# Tuning a helical minibinder against a DUF2267 protein

The target is a DUF2267 domain-containing protein from Phytohabitans, possibly just one domain of it.

Target sequence: MATNKPHGYLGDTIEKTDVLLKDIESELGLPKERRDLSYKAMRAVLHALRDRLGVEESAQLAAQLPTLVRGAYYEGWQPETVPVKMSREEWLQRVYVECPLDVKGGTPRLVQAVLGSLSRHVTRGEWDDVRASLPDDYASMIP

The site combines a loop near the target's N-terminus with several helical surfaces. An 81-residue minibinder faces it with helices 1 and 3.

Starting binder: SDDDIDELIEIYDRLEEIIEDFLENGSSLSSEDRRALEELIEIAREILDNYDNDFADDIRAFLTSELREVEEIEEEEKRNQ

Backbone model:
């Protein structure tokens, strides 16, 4: 097992991440020069999502993320504490604290754009599992 | 920028080619391959050093992690020789 990394691993993960970010930029109308803003938004939403999911579901979702994004997803993860029970407003506050970006429609719209991009890049079955794991009052933000 | 991201993708693709050759051919880098690896790493770091944001930070951390893996494999091969 000297190597089990997929072909194009190093450059491919940057490229796949960039595709996700361009999708978010398009949804939010962010400037193309500000890829750092879409990355910051994606990172913040992933951290909040990770902490609201249980260990098994979090690991299953992470397995479908580009390797670079998966690394960011796990940064600071404390699996002994999850799922962190949060109201919708507390969850949105976690996102805003990490990504204090004011977009039209507020933090819920930012979350919706990020989750929309993610949902298009994981299997439908996995996304259905993620949606089923979240409280009903999050539903307006979950594609 | 888009140009910098495209250049990073190309650099990382070239790094992968060298690493795959290393892993397939008994984990010994030629002097030429080592020099090429070092040059590509230097260029990638110079590009990334122009940025102070999470995306650049995470790309930099990813590069560092992959290089540590290569160094560890190379050290093991030296001990086995």
């Amino acid at each position: 097992m000297a190597t089990n990394k997929p072909h194009g691993y190093l450059g491919d993960t940057i490229e796949k991440t960039d595709v996700l970010l361009k999708d978010i930029e398009s949804e939010l109308g962010l400037p193309k020069e500000r890829r750092d803003l879409s990355y910051k938004a994606m990172r913040a939403v992933l951290h909040a999502l990770r902490d609201r999911l249980g260990v098994e579901e979090s690991a299953q979702l992470a397995a479908q993320l580009p390797t670079l994004v998966r690394g960011a997803y796990y940064e600071g993860w404390q699996p002994e504490t999850v799922p962190v029970k949060m109201s919708r407003e507390e969850w949105l506050q976690r996102v805003y604290v990490e990504c204090p970006l004011d977009v039209k429609g507020g933090t819920p719209r930012l979350v919706q754009a990020v989750l929309g991009s993610l949902s298009r890049h994981v299997t439908r079955g996995e996304w259905d599992d993620v949606r089923a794991s979240l409280p009903d009052d999050y539903a307006s933000m979950i594609p | 920028s888009d140009d910098d991201i495209d250049e990073l993708i190309e650099i990382y693709d070239r790094l992968e080619e060298i690493i795959e050759d290393f892993l397939e051919n008994g984990s010994s880098l030629s002097s030429e391959d080592r020099r090429a690896l070092e040059e590509l790493i230097e260029i990638a770091r110079e590009i990334l050093d122009n940025y102070d944001n999470d995306f650049a930070d995470d790309i930099r951390a990813f590069l560092t992690s992959e290089l540590r893996e290569v160094e560890e494999i190379e050290e093991e091969e030296k001990r086995n020789q």

Initially, binder helix 1 runs along the target from G8 to D18, while helix 3 meets target residues including Y9, L21, Y39, R43 and L68. All structures and binding outcomes here are computational estimates, and none has been measured.

Each mutant is built on and compared with the template, meaning the best design so far. Changes always refer to the binder.

## Y12A and D57R

This pair is expected to enhance affinity greatly. In helix 1, shrinking Y12 to alanine keeps contact with target L10 but gives up I14. In helix 3, D57 has no steady partner, whereas arginine forms a salt bridge with target E75, despite lying near the positive R43. Binder I9 and D13 also pick up target H7, although salt bridges to target K5 and K40 disappear.

Removing the ring may let helix 1 settle differently, or the new charge pair may help, but the effects cannot be separated. This mutant becomes the template.

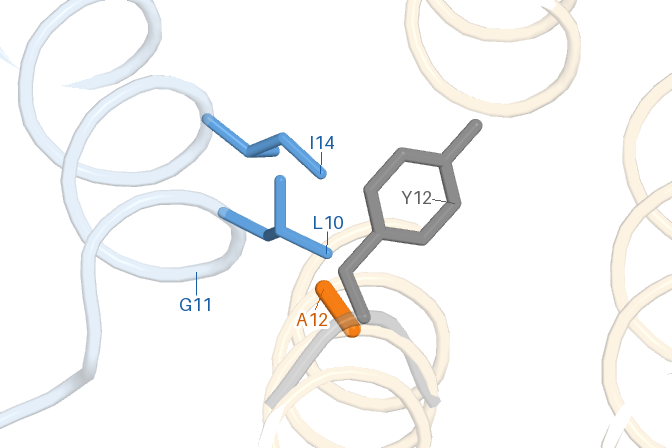
Y12A beside target L10, G11 and I14, with the old side chain gray, the new one orange and target residues blue. Each close-up shows one of several predicted models, with close polar atoms joined by dashes; the text follows the consensus of the predictions, so the two can differ.

## D54V

Predicted affinity drops. D54, in helix 3, lies against target Y39 and forms a salt bridge with R43. Valine touches both but cannot pair charges. The lost bridge may contribute, as may valine's poor fit in helices. The template stays.

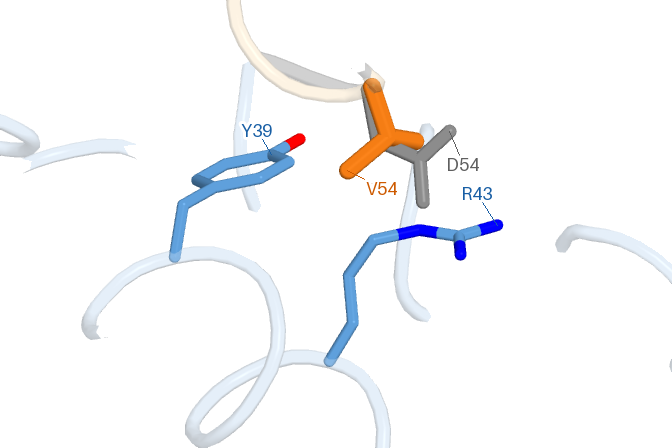
D54V with target Y39 and R43.

## D58N and E66Y

Together these helix 3 changes are expected to reduce affinity sharply. N58 keeps the aspartate's hydrogen bond to target Y39 and adds one to the L68 backbone, but loses the R43 salt bridge. Binder R57 also loses its bridge to target E75. Y66 simply touches target L10, as the glutamate does. Disruption of this charged cluster is a plausible cause, though the tyrosine may share responsibility.

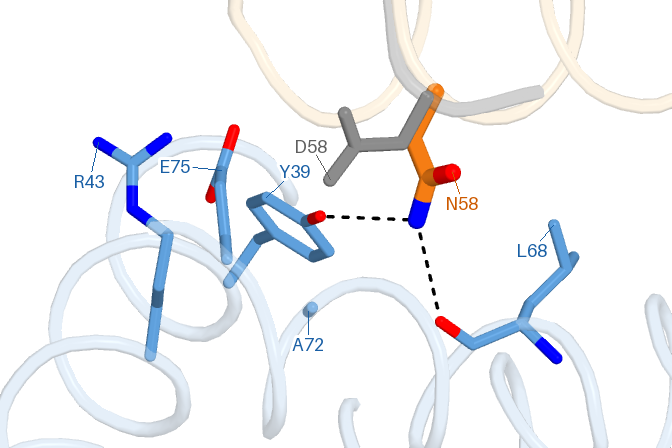
D58N among target Y39, R43, L68, A72 and E75.

## L8K

A large loss of affinity is predicted, and the mutant cannot be placed reliably on the target. L8, in helix 1, only grazes target I14, so direct contacts explain little. The leucine may instead support the binder's own core, where a charge would be costly.

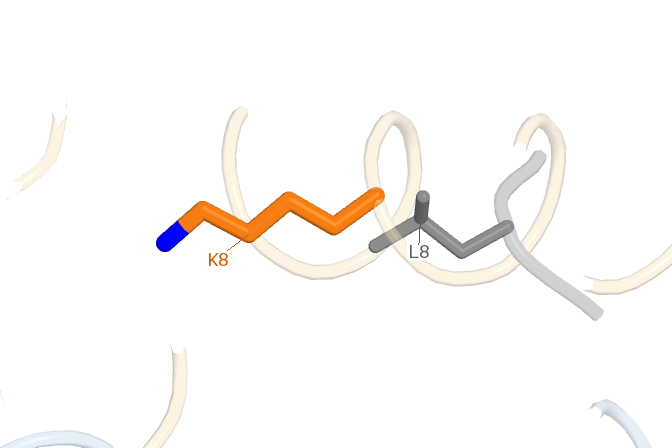
L8K, with no target residue close enough to be drawn.

## E16V, I59M and E66M

This mutant is expected to bind far more weakly, and its position is uncertain. In the template, E16 in helix 1 hydrogen-bonds to the backbone of target Y9 and L10, which a valine side chain cannot do. In helix 3, I59 brushes target I14 and L68, and E66 touches L10. Losing the backbone bonds is a reasonable suspect, but either methionine could matter too.

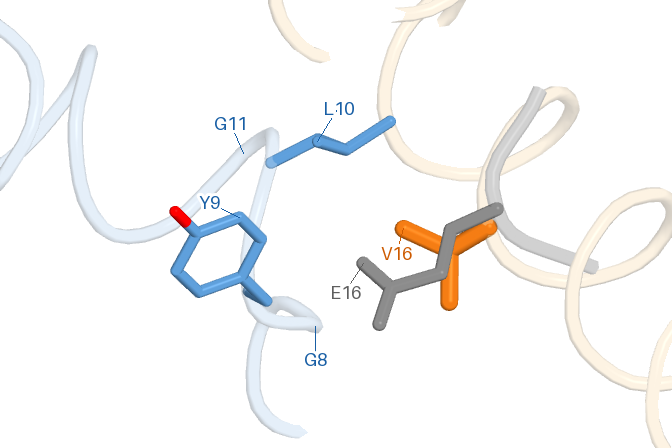
E16V laid onto the template's pose, with target G8, Y9, L10 and G11.

## I5Q, E16D and D58E

Computed affinity falls steeply, with no dependable binding arrangement. I5, in helix 1, rests against target D18 and R35, and glutamine makes that spot polar. The other changes keep their charge but alter their reach. D16 may fall short of the target backbone, while E58 may overshoot target Y39 and R43. None is tested alone.

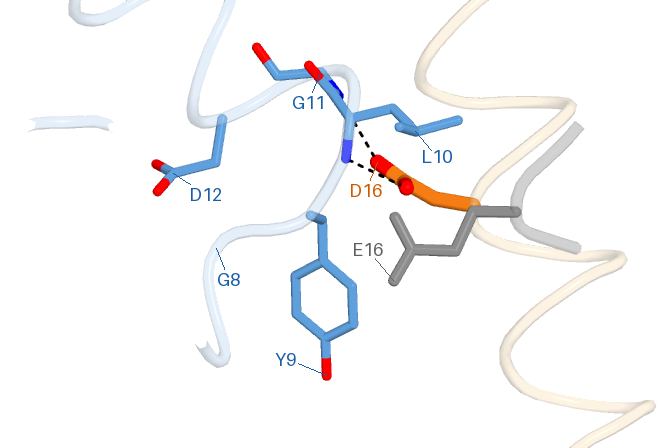
E16D near target G8, Y9, L10, G11 and D12.

## F55V, R57E and E66R

These changes are expected to reduce affinity severely, and the model finds no convincing placement. F55, in helix 3, sits among target T17, L21, R35 and Y39, a space valine probably underfills. R57E puts an acid where the template pairs with target E75, and E66R reverses the charge beside target L10. Any of these could contribute.

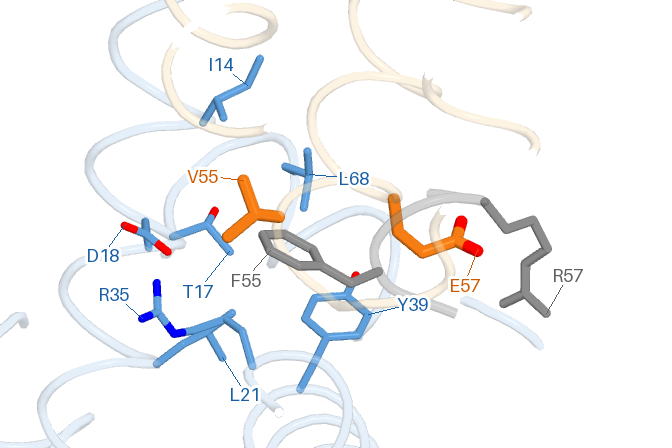
F55V and R57E laid onto the template's pose, with target I14, T17, D18, L21, R35, Y39 and L68.

## D13N

Neutralizing this helix 1 residue is expected to enhance affinity. D13 hydrogen-bonds to target H7 and the G8 backbone, whereas N13 only skims G11. The gains appear elsewhere: binder E16 bonds to the target G8 backbone, E20 reaches target H7, and E66 meets target Y9.

Perhaps removing a charge next to binder E16 lets it sit better against the loop. A residue can give up its own contacts while the design improves. D13N joins the template.

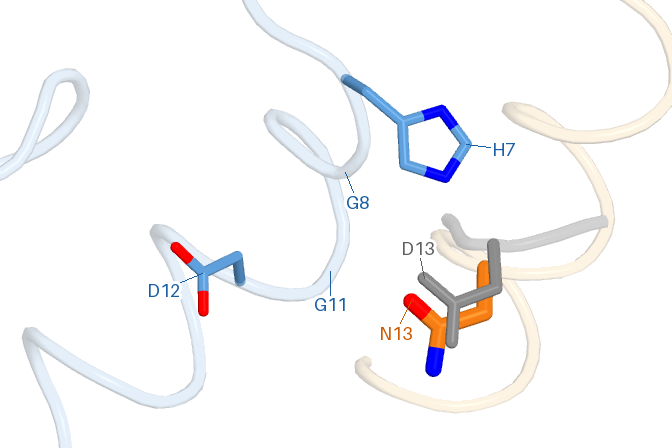
D13N near target H7, G8, G11 and D12.

## E20Q and F62P

The prediction is a major loss of affinity, without a trustworthy pose. E20Q is a mild change in helix 1 beside target H7. F62P removes a ring nestled among target Y9, L10, T13 and L68, and puts a helix breaker inside helix 3. Chemistry makes proline the likelier cause, though it is not isolated.

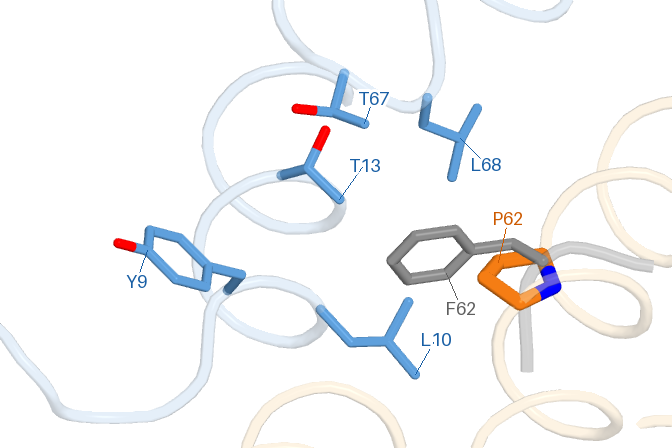
F62P with target Y9, L10, T13, T67 and L68.

## I5N, E16F and E69Y

Expected affinity is much lower, and where the binder sits is unclear. I5N shortens the side chain against target D18 and R35 and makes it polar. E16F swaps the group bonding to the target's G8–L10 backbone for a bulky ring that cannot make those bonds. E69, in helix 3, has no steady contact to lose, so the helix 1 changes seem more suspect.

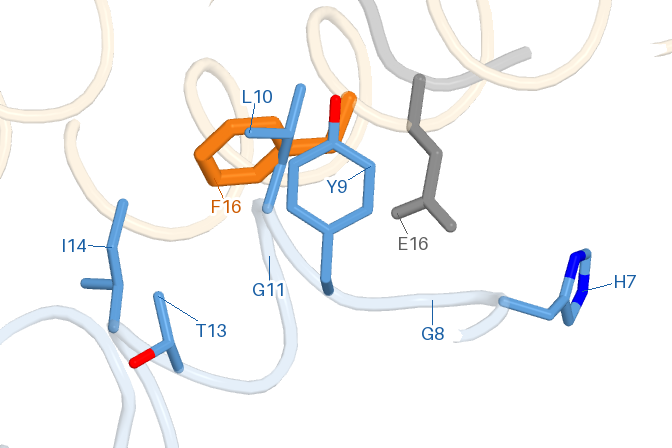
E16F laid onto the template's pose, with target H7, G8, Y9, L10, G11, T13 and I14.

## I59V, F62V and E66D

Shortening these helix 3 residues is expected to reduce affinity. V62 keeps target L68 but loses the ring's contacts with Y9, L10 and T13. D66 no longer hydrogen-bonds to target Y9 or holds any steady contact. V59 and binder L63 now rest on target I14, which apparently does not compensate for the thinner coverage around Y9 and L10.

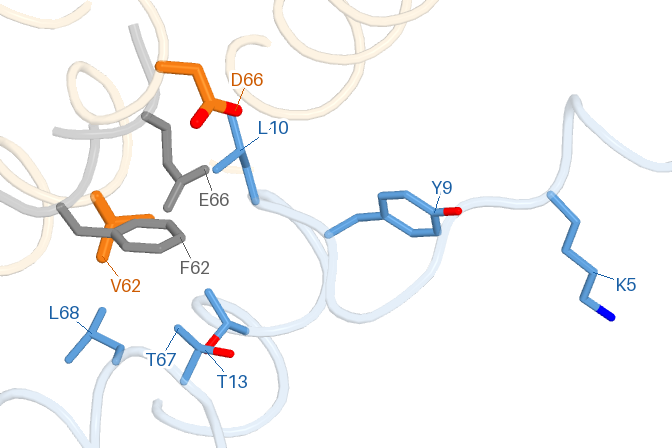
F62V and E66D with target K5, Y9, L10, T13, T67 and L68.

## N53R and E66I

Affinity is predicted to suffer heavily, and no reliable complex emerges. N53, in the loop before helix 3, touches target D36. Arginine looks complementary to that acid, but its length and charge may suit nearby target R35 and K40 poorly. I66, meanwhile, cannot keep the glutamate's hydrogen bond to target Y9. Either could be responsible.

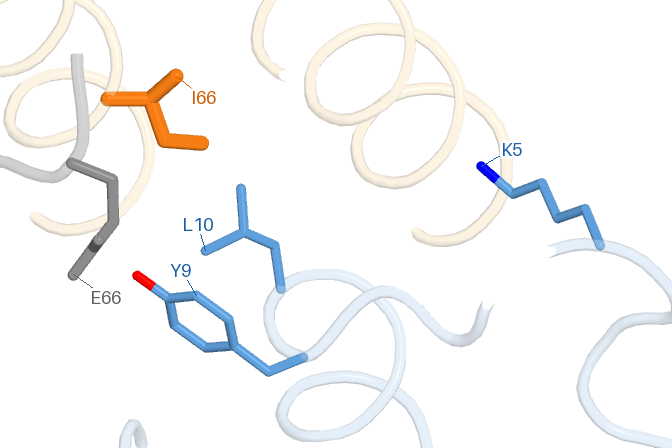
E66I near target K5, Y9 and L10.

## L23Y, E69A and E77L

The model expects weaker binding from this combination. Position 23 in helix 1 and positions 69 and 77 in helix 3 lack steady target contacts both before and after. Elsewhere, binder I5 slips off target R35 and D54 lies less closely against target R43. The contacts do not explain how those shifts arise.

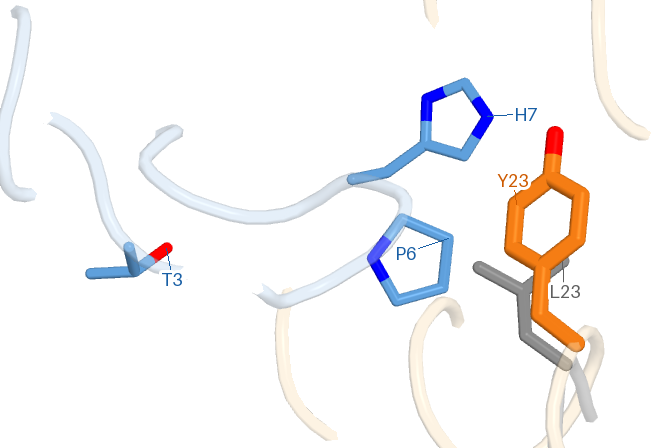
L23Y with target T3, P6 and H7.

## L15W and E20R

This helix 1 pair is expected to reduce affinity substantially. W15 presses on target L10, which the leucine only brushes. R20 keeps contact with target H7 and adds hydrogen bonds to it and the P6 backbone. However, binder E16 loses its packing against target L10, as does D54 against target R43. The larger side chains may gain local contacts by displacing the rest of the interface.

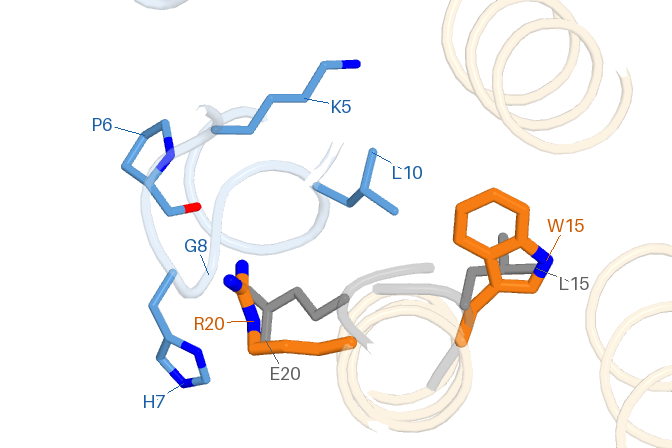
E20R and L15W with target K5, P6, H7, G8 and L10.

## E16I, D54P and F55T

Predicted binding weakens drastically, leaving the pose unresolved. I16 cannot hydrogen-bond to the target's G8–L10 backbone. P54 gives up salt bridges to target K40 and R43, and T55 removes the ring between target L21 and Y39. With both helices affected, no single cause stands out.

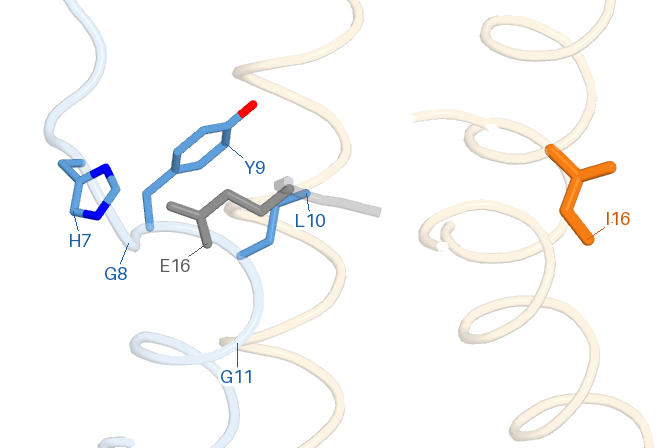
E16I laid onto the template's pose, with target H7, G8, Y9, L10 and G11.

## E16Q, E20N and N53D

These changes are expected to enhance affinity. Q16 has the glutamate's length and keeps its hydrogen bonds to the target Y9 and L10 backbone, though not to G8. N20 adds a hydrogen bond to target H7, which E20 only touches. D53 stays against target D36 despite their like charges.

Neutral amides may suit the target loop because they make hydrogen bonds without burying a charge, but the credit belongs to the set. All three enter the template.

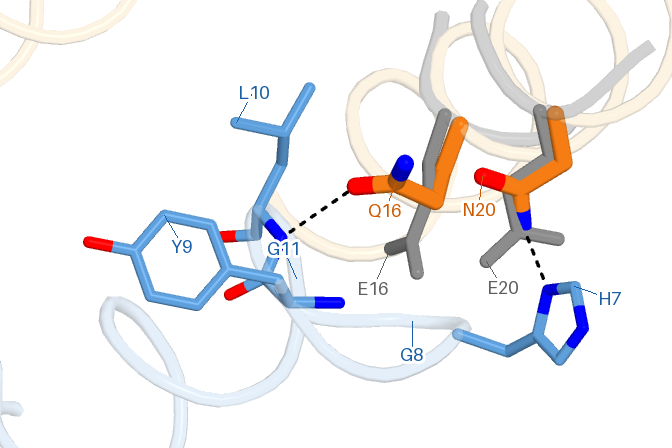
E16Q and E20N with target H7, G8, Y9, L10 and G11.

## F55M

On its own, this change is expected to reduce affinity. Methionine keeps target L21, R35 and Y39 but loses the ring's contacts with T17 and L68, although binder I59 now meets L68. A flexible chain probably fills this broad pocket less well than a flat ring. F55 stays.

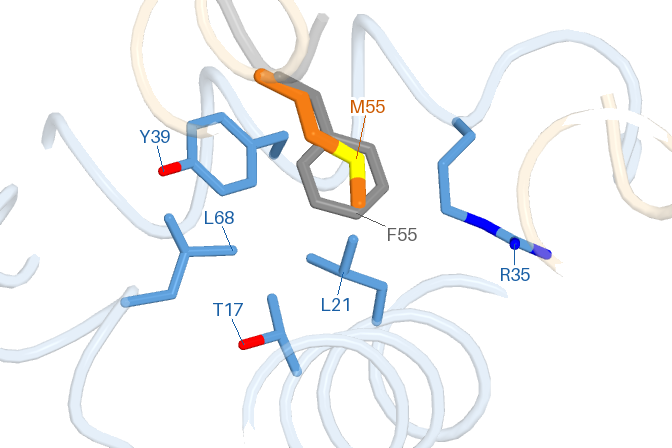
F55M among target T17, L21, R35, Y39 and L68.

## D54L

Predicted affinity is essentially unchanged. Leucine lies against target Y39 and R43, as aspartate does, but without the R43 salt bridge, so that bridge seems dispensable here. Leucine may compensate better than valine through its longer reach and better helix fit, though the two are tested on different templates. D54 is retained.

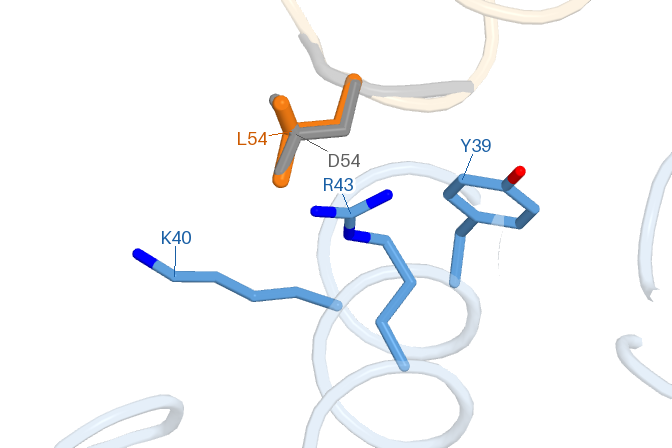
D54L with target Y39, K40 and R43.

## The resulting design

The best design carries Y12A, D13N, E16Q, E20N, N53D and D57R. It is expected to bind far more strongly than the start, and its modelled interface is confident.

Final binder: SDDDIDELIEIANRLQEIINDFLENGSSLSSEDRRALEELIEIAREILDNYDDDFARDIRAFLTSELREVEEIEEEEKRNQ

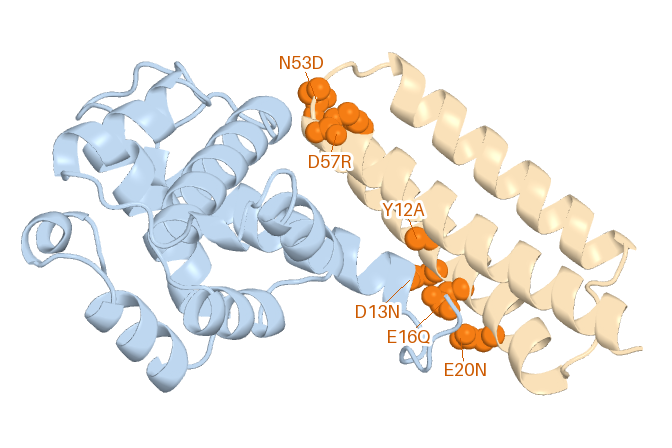
The final complex, with the target pale blue, the binder pale orange and side chains that differ from the start as orange spheres.

## What this target wants

The predictions favor aromatic rings at binder positions 55 and 62. F55 fills the pocket around target L21 and Y39, while F62 covers target Y9, L10, T13 and L68. The evidence is cleanest for F55, where methionine alone is unfavorable.

Along the target's N-terminal loop, they favor neutral polar side chains: asparagine at binder 13 and 20, and a glutamine at 16 long enough to reach the backbone. Every mutant with a hydrophobic or shorter residue at 16 fares much worse, though always alongside other changes.

The preferred design also keeps D58 against target Y39 and R43, E66 beside target K5 and Y9, and hydrophobic I5 and L8 in helix 1. A12 and R57 are favored as a pair. Position 54 accepts aspartate or leucine, while valine does less well.

The predictions argue against a charge at binder 8, smaller replacements for either ring, proline in helix 3, and adding bulk at 15 and 20 together.